# Editing a minibinder against a DinB-like protein

The target, a DinB-like domain-containing protein from an Armatimonadota bacterium (possibly one domain of it): MTTANLLDPRTALGHWATYMMGNYVSDIPAIPEDKWTSSMGGCTRPASEMTAEVVSILDWATTALSGQPRTGNERELIAEYAGRCSTKDAAAAEIQRAVSEFVDALARASDEKLTSTVTAPWGAEMPLIMAAHVVSSHLWYHDAQLNYIQCLLGDDKYHW

The starting binder, 91 residues long: SEDEQEFKKRRAEQLLEQAKELKEQAKEDLEESEGGDSFEIFFKYMNELQMLYVQLFVLFKDDKDEYEHYLARINEHMDEIFDALDEVMNS

Backbone model:
Amino acid sequence: MTTANLLDPRTALGHWATYMMGNYVSDIPAIPEDKWTSSMGGCTRPASEMTAEVVSILDWATTALSGQPRTGNERELIAEYAGRCSTKDAAAAEIQRAVSEFVDALARASDEKLTSTVTAPWGAEMPLIMAAHVVSSHLWYHDAQLNYIQCLLGDDKYHW
Amino acid sequence: SEDEQEFKKRRAEQLLEQAKELKEQAKEDLEESEGGDSFEIFFKYMNELQMLYVQLFVLFKDDKDEYEHYLARINEHMDEIFDALDEVMNS
Repeated sequence: MTTANLLDPRTALGHWATYMMGNYVSDIPAIPEDKWTSSMGGCTRPASEMTAEVVSILDWATTALSGQPRTGNERELIAEYAGRCSTKDAAAAEIQRAVSEFVDALARASDEKLTSTVTAPWGAEMPLIMAAHVVSSHLWYHDAQLNYIQCLLGDDKYHW
Repeated sequence: SEDEQEFKKRRAEQLLEQAKELKEQAKEDLEESEGGDSFEIFFKYMNELQMLYVQLFVLFKDDKDEYEHYLARINEHMDEIFDALDEVMNS
């Protein structure tokens, strides 16, 4: 990848999100199915719930980018996404779908939309393009947590 | 306005200085890596650089020529990070 081809932030963030999705999906098989929905101890969340959050936030970004803002009861959304990601295969499919739709929506968004201010699900007001970057980085953040779960289970290998 | 243009220019130069600092730290970290964590180091710095791109895009939303001018200068630093990664992976 050359930097000369990254003059457009839509293209740059799309490539980045796609690459990090690949890493995330590659890390799912290394976690045993019987550990997918289990907390690893303390106040930790299961891999399934972290993945559901990643998918939900990607879908939020997609609706914001497409001009169809998402509304709804937060508890209902959490339960819905947790159900979608309750198995490893379903979670992998949801990550791939959500990233693909996010990248497509990002590519189609106008400059005016990208520079407009939105209220993100985490409460901050920021330009939409900045929120899109945070959403892309969120994928990498939780993939690192999947690697930590793997390590707690005795697996110190890279799977990407 | 003249004041607005001066503010944008100062901010863009701050973003460029940040990009230079990120590049220098990234090259140092990659040179010190044991190979196994080179992609993790690379991802960290590329993620930070992309936030600078986003800030530049917002700053010059009404001036595509200025956006592209400053973006090209930041990309020179990104190219050096790519070169450093390539050197580590092919050593």

The site was mostly helical. The binder's second helix ran from the target's Tyr158 loop, past aromatic Trp16, Tyr19 and Trp140, to a largely hydrophobic patch around Ile129, Met130 and Pro9. Its third helix reached the target's Leu7.

All structures and outcomes here were computed, with models of the interface standing in for binding experiments. Every edit was to the binder, and each variant was compared with the parent, the best design up to that point.

## Arginine in place of Glu40, asparagine in place of Gln55

This variant ranked far lower, with no dependable pose. On the second helix, Glu40 had hydrogen-bonded to the target's Tyr158, while Gln55 only grazed its Met130. The charge reversal may have been disruptive, but the edits were not separated.

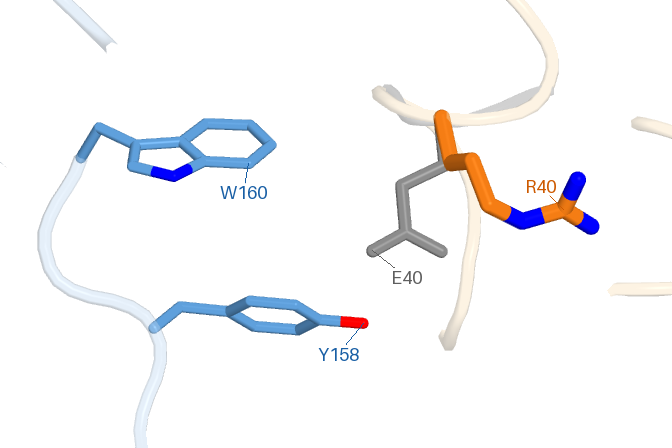
Arginine (orange) in place of Glu40 (gray), with the target's Tyr158 and Trp160 (blue). These views use one predicted model apiece and draw its polar contacts as dashes; the text goes by what most predictions agree on, which may be fewer bonds.

## Alanine in place of Val54

The smaller side chain ranked lower. Alanine kept valine's contacts with the target's Ile129 and Met130 and added His133, but the binder's Asn47 and Tyr67 lost hydrogen bonds. Valine's bulk may have helped seat the helix on this hydrophobic patch.

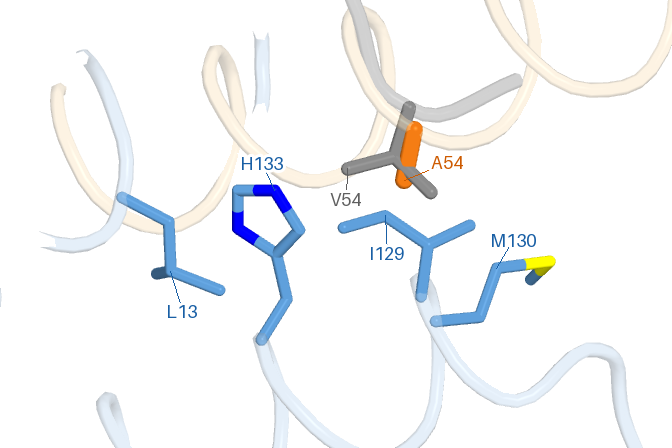
Alanine in place of Val54, near the target's Ile129, Met130 and His133.

## Arginine in place of Phe57, glutamine in place of Phe82

The pair ranked far lower, and its placement was uncertain. Phe57 had nestled among the target's Pro9, Asp111, Leu114 and Thr115, a partly greasy pocket that may suit a ring better than a flexible, charged chain. Phe82, on the third helix, had no lasting target contact but could have supported the fold.

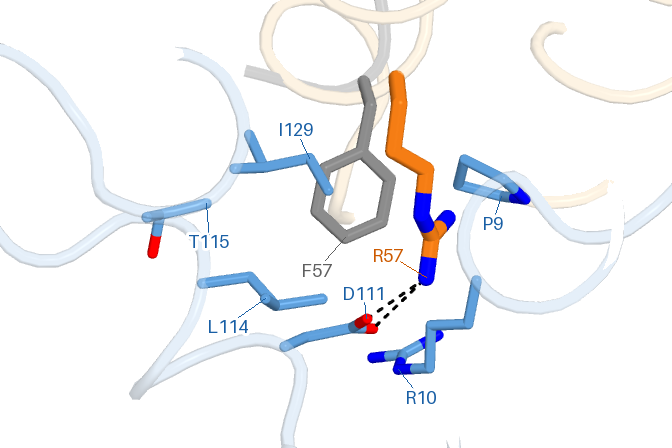
Arginine in place of Phe57, near the target's Pro9, Asp111 and Leu114.

## Tyrosine in place of Phe43, serine in place of Val54

Together these ranked lower. Tyrosine lay against the target's Trp16, Tyr19 and Trp140, as phenylalanine had. Serine hydrogen-bonded to the target's His133 but gave up Met130, and the binder's Asn47 loosened its hold. As with alanine, lost hydrophobic bulk at 54 was a plausible cause.

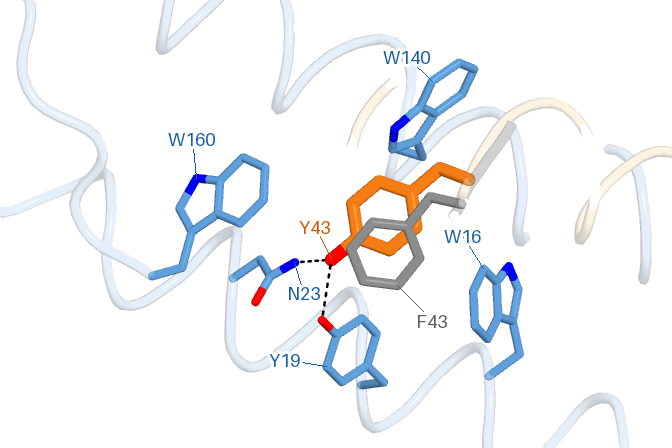
Tyrosine in place of Phe43, beside the target's Trp16, Tyr19 and Trp140.

## Arginine in place of Phe43 and of Leu71

The double arginine ranked far lower and gave no trustworthy complex. Phe43 had faced the target's aromatic cluster, and Leu71, on the third helix, its Leu7. A long, charged side chain could have been awkward in either spot.

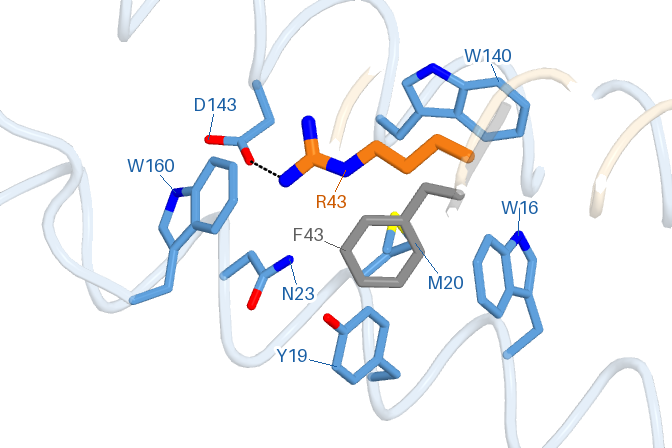
Arginine in place of Phe43, with the target's Trp16, Tyr19 and Trp140.

## Asparagine in place of Phe43, aspartate in place of Asn75

This variant ranked higher and became the parent. Asn43 retained the ring's contacts with the target's Trp16, Tyr19 and Trp140, and its amide added a hydrogen bond to Tyr19. Position 75, on the third helix, only brushed the target's N-terminal stretch before and after. The new bond was the likelier explanation, though it was not isolated.

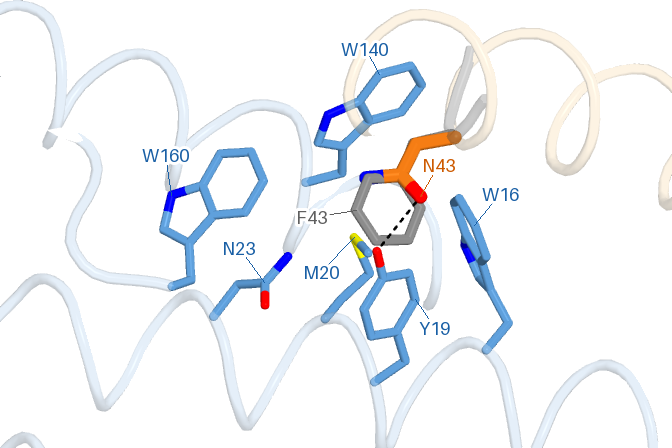
Asparagine in place of Phe43, among the target's Trp16, Tyr19 and Trp140.

## Tyrosine in place of Phe57, alanine in place of Leu71

Ranking higher, this pair was also carried forward. Tyrosine preserved phenylalanine's packing and added a hydrogen bond to the target's Asp111, a natural partner for a hydroxyl. Ala71 largely withdrew from the target's Leu7, which the binder's Tyr67 now leaned on. The backbone of the binder's Gly36 and Asp37 also gained hydrogen bonds to the target's Tyr158. Either edit could have contributed.

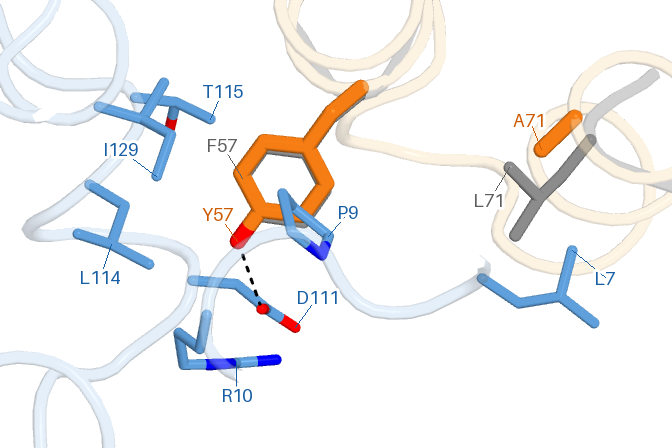
Tyrosine in place of Phe57 and alanine in place of Leu71, with the target's Leu7, Pro9 and Asp111.

## Glycine in place of Met51, asparagine in place of Asp75

The ranking barely moved, so the parent stayed. Glycine traded methionine's packing on the target's Met130 and His133 for a backbone hydrogen bond to His133, while position 75 remained peripheral. New contacts between the binder's Tyr53 and the target's Leu7 may have offset the loss.

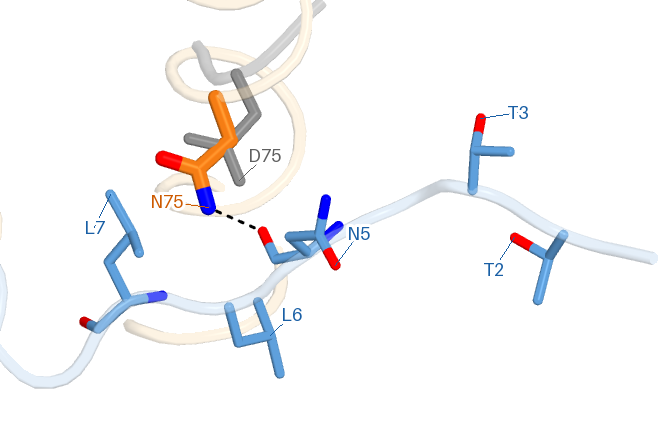
Asparagine in place of Asp75, near the target's Asn5, Leu6 and Leu7.

## Methionine in place of Asn43, phenylalanine in place of Tyr57

This combination ranked lower. Both side chains still packed against the target, but the hydrogen bonds to its Tyr19 and Asp111 disappeared, as did backbone bonds to its Tyr158. That suggested the polar groups were useful, without showing which mattered more.

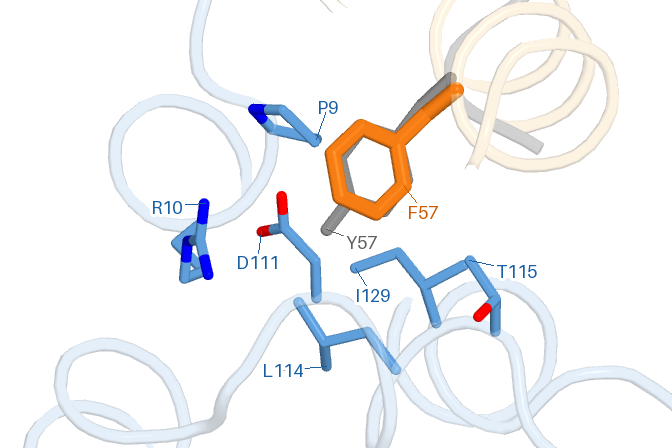
Phenylalanine in place of Tyr57, beside the target's Pro9, Asp111 and Leu114.

## Arginine in place of Lys61 and of Tyr67

The result ranked far lower, despite new polar contacts. Arg61, in a loop, still touched the target's Thr115 and gained a hydrogen bond to its backbone. Arg67 formed a salt bridge with the target's Asp111, abandoning tyrosine's packing on Leu7 and Pro9 and its bond to the Leu7 backbone. The binder shifted and lost contacts as far away as the target's Tyr158.

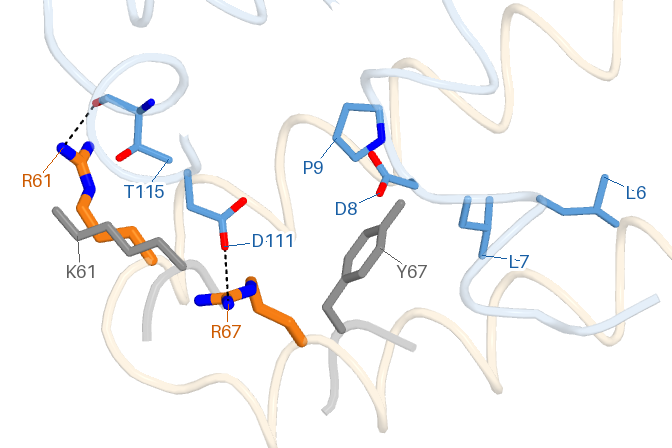
Arginine in place of Lys61 and Tyr67, with the target's Leu7, Pro9, Asp111 and Thr115.

## Asparagine in place of Asp79

Removing this charge left the ranking about level, and the edit was not kept. Neither side chain made a persistent target contact from this third-helix position. The binder's Gly36 lost its bond to the target's Tyr158 at no evident cost.

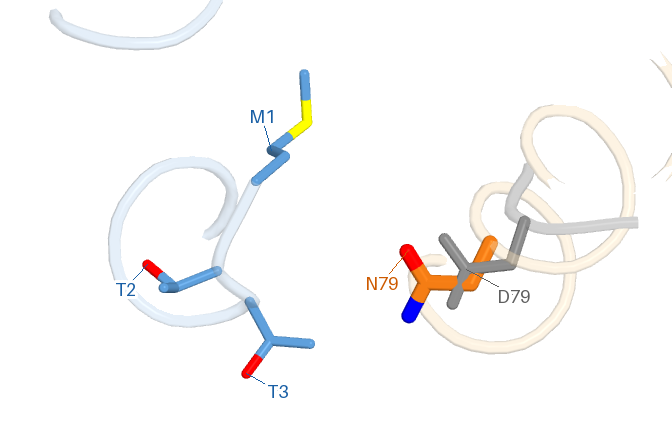
Asparagine in place of Asp79, with the target's Met1, Thr2 and Thr3.

## Tyrosine in place of Gln55, alanine in place of Lys61

These edits ranked lower. Tyrosine rested on the target's Met130, which glutamine had only skimmed, and alanine still touched its Thr115. Elsewhere there were small gains and a lost bond to the target's Tyr158, so the contacts offered no clear explanation.

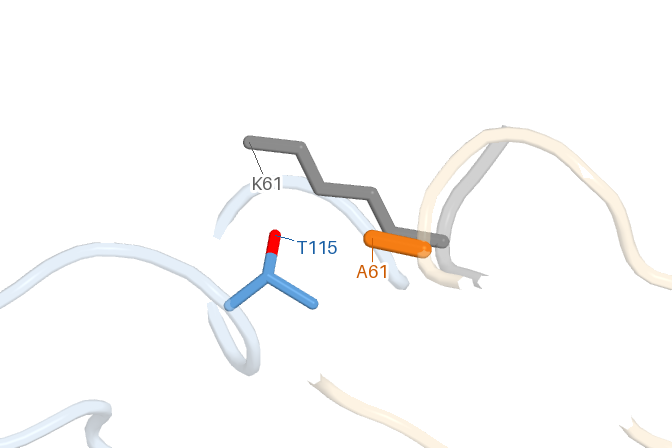
Alanine in place of Lys61, beside the target's Thr115.

## Glutamine in place of Asn43, arginine in place of Tyr67

This variant ranked far lower. The longer amide at 43 stayed against the target's Trp16 and Trp140 but missed the hydrogen bond to Tyr19. Arg67 again swapped the target's Leu7 and Pro9 for Asp111, and the binder's Lys64 lost its own salt bridge there. Two steep drops sharing Arg67 pointed to the value of Tyr67, though both involved a second edit.

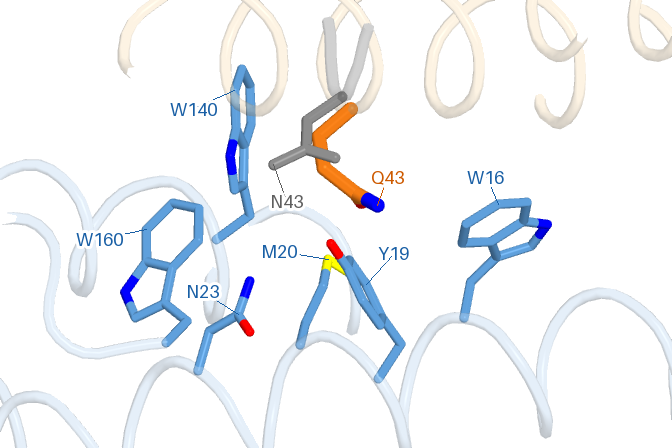
Glutamine in place of Asn43, near the target's Trp16, Tyr19 and Trp140.

## Aspartate in place of Gln50

On its own, this edit ranked far lower. Midway along the second helix, glutamine had packed against the target's Trp16; aspartate hydrogen-bonded to it instead, and the binder's Asn47 lost contact with that ring. The bond probably could not repay the cost of pulling a carboxylate out of water into nonpolar surroundings.

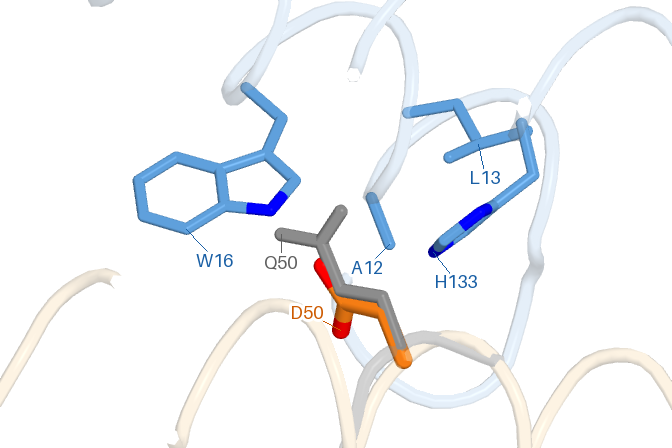
Aspartate in place of Gln50, with the target's Leu13, Trp16 and His133.

## Leucine in place of Gln50

Leucine ranked higher and joined the parent. It kept the contact with the target's Trp16 and extended it to Leu13 and His133. The binder's Val54 also reached Leu13, and its Asn47 gained a hydrogen bond to His133. Set beside aspartate and glutamine, leucine suggested that this pocket preferred a hydrophobic filling.

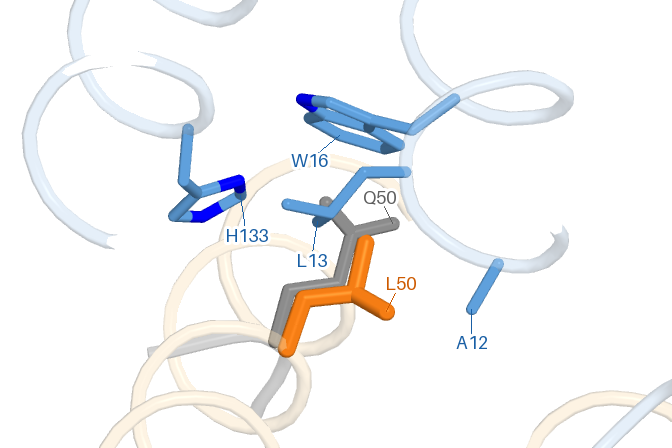
Leucine in place of Gln50, among the target's Leu13, Trp16 and His133.

## Aspartate in place of Asn47, leucine in place of Val54

The pair ranked about even with the parent and was set aside. Aspartate, similar in shape to asparagine, kept the side-chain hydrogen bonds to the target's His133 and Ser137, though the backbone bond went. Leu54 stayed on the target's Ile129 and Met130 while exchanging Leu13 for His133. Both apparently preserved the chemistry their positions needed.

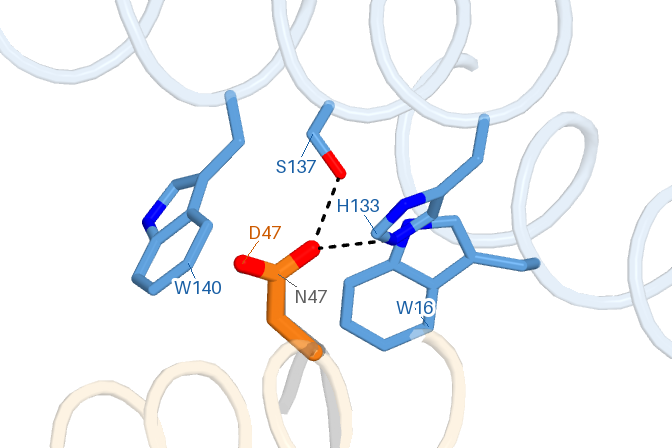
Aspartate in place of Asn47, beside the target's Trp16, His133, Ser137 and Trp140.

## Tyrosine in place of Asn47

This single edit ranked far lower, leaving no reliable binding pose. Asparagine had fitted against the target's Trp16 and Trp140 while bonding to His133 and Ser137. Tyrosine was probably too large for that space and unable to reproduce those bonds.

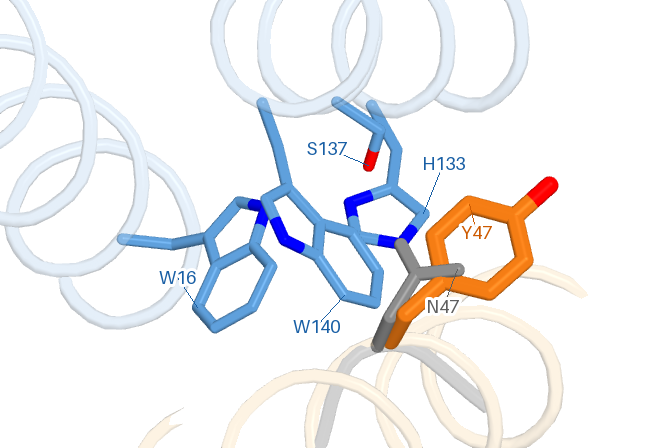
Tyrosine in place of Asn47, overlaid on the parent's pose with the target's Trp16, His133, Ser137 and Trp140.

## Arginine in place of Gly36, threonine in place of Phe39

The ranking was essentially unchanged, and the parent was retained. At the start of the second helix, arginine packed on the target's Tyr158, replacing glycine's backbone hydrogen bond, and threonine touched the target's Trp160 as phenylalanine had. This edge seemed tolerant.

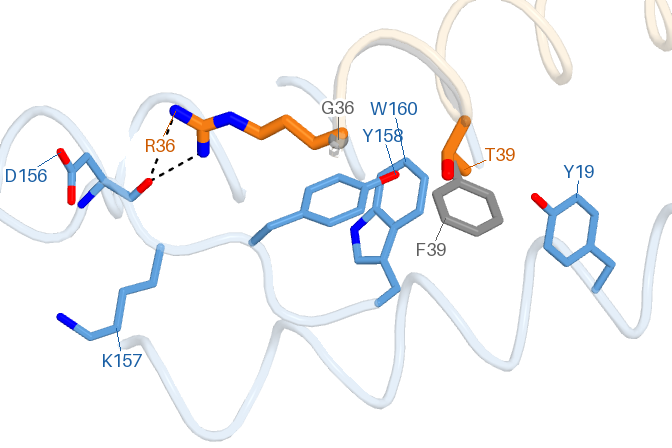
Arginine in place of Gly36 and threonine in place of Phe39, near the target's Tyr158 and Trp160.

## The final design and what the target wants

The best design carried Asn43, Leu50, Tyr57, Ala71 and Asp75. It ranked far higher than the start, with a confidently predicted interface.

Its sequence: SEDEQEFKKRRAEQLLEQAKELKEQAKEDLEESEGGDSFEIFNKYMNELLMLYVQLYVLFKDDKDEYEHYAARIDEHMDEIFDALDEVMNS

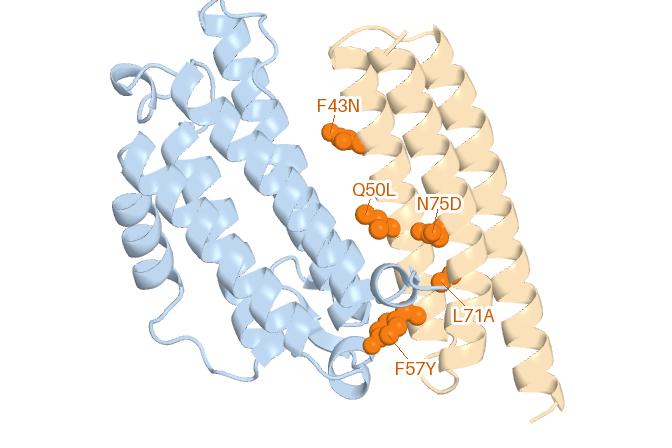
The final complex, with the target pale blue, the binder pale orange and the changed side chains as orange spheres.

The predictions favored a second helix that mixed hydrophobic packing with well-placed hydrogen bonds. They called for leucine at binder position 50, against the target's Leu13, Trp16 and His133, and valine or perhaps leucine at 54, over its Ile129 and Met130. Position 47 suited a compact polar residue, asparagine or possibly aspartate, bonding to the target's His133 and Ser137.

On the evidence of paired edits, they also favored asparagine at 43 for the target's Tyr19, tyrosine at 57 for its Pro9 pocket and Asp111, and tyrosine at 67 for its Leu7 and Pro9. Binder positions 36, 39, 75 and 79 looked more forgiving.

The clearest things to avoid were aspartate at 50, a bulky ring at 47 and a smaller side chain at 54. Variants with arginine at 40, 43, 57, 61, 67 or 71 also ranked far lower, always with a second edit. In these models, a new hydrogen bond or salt bridge helped most when the packing around it survived.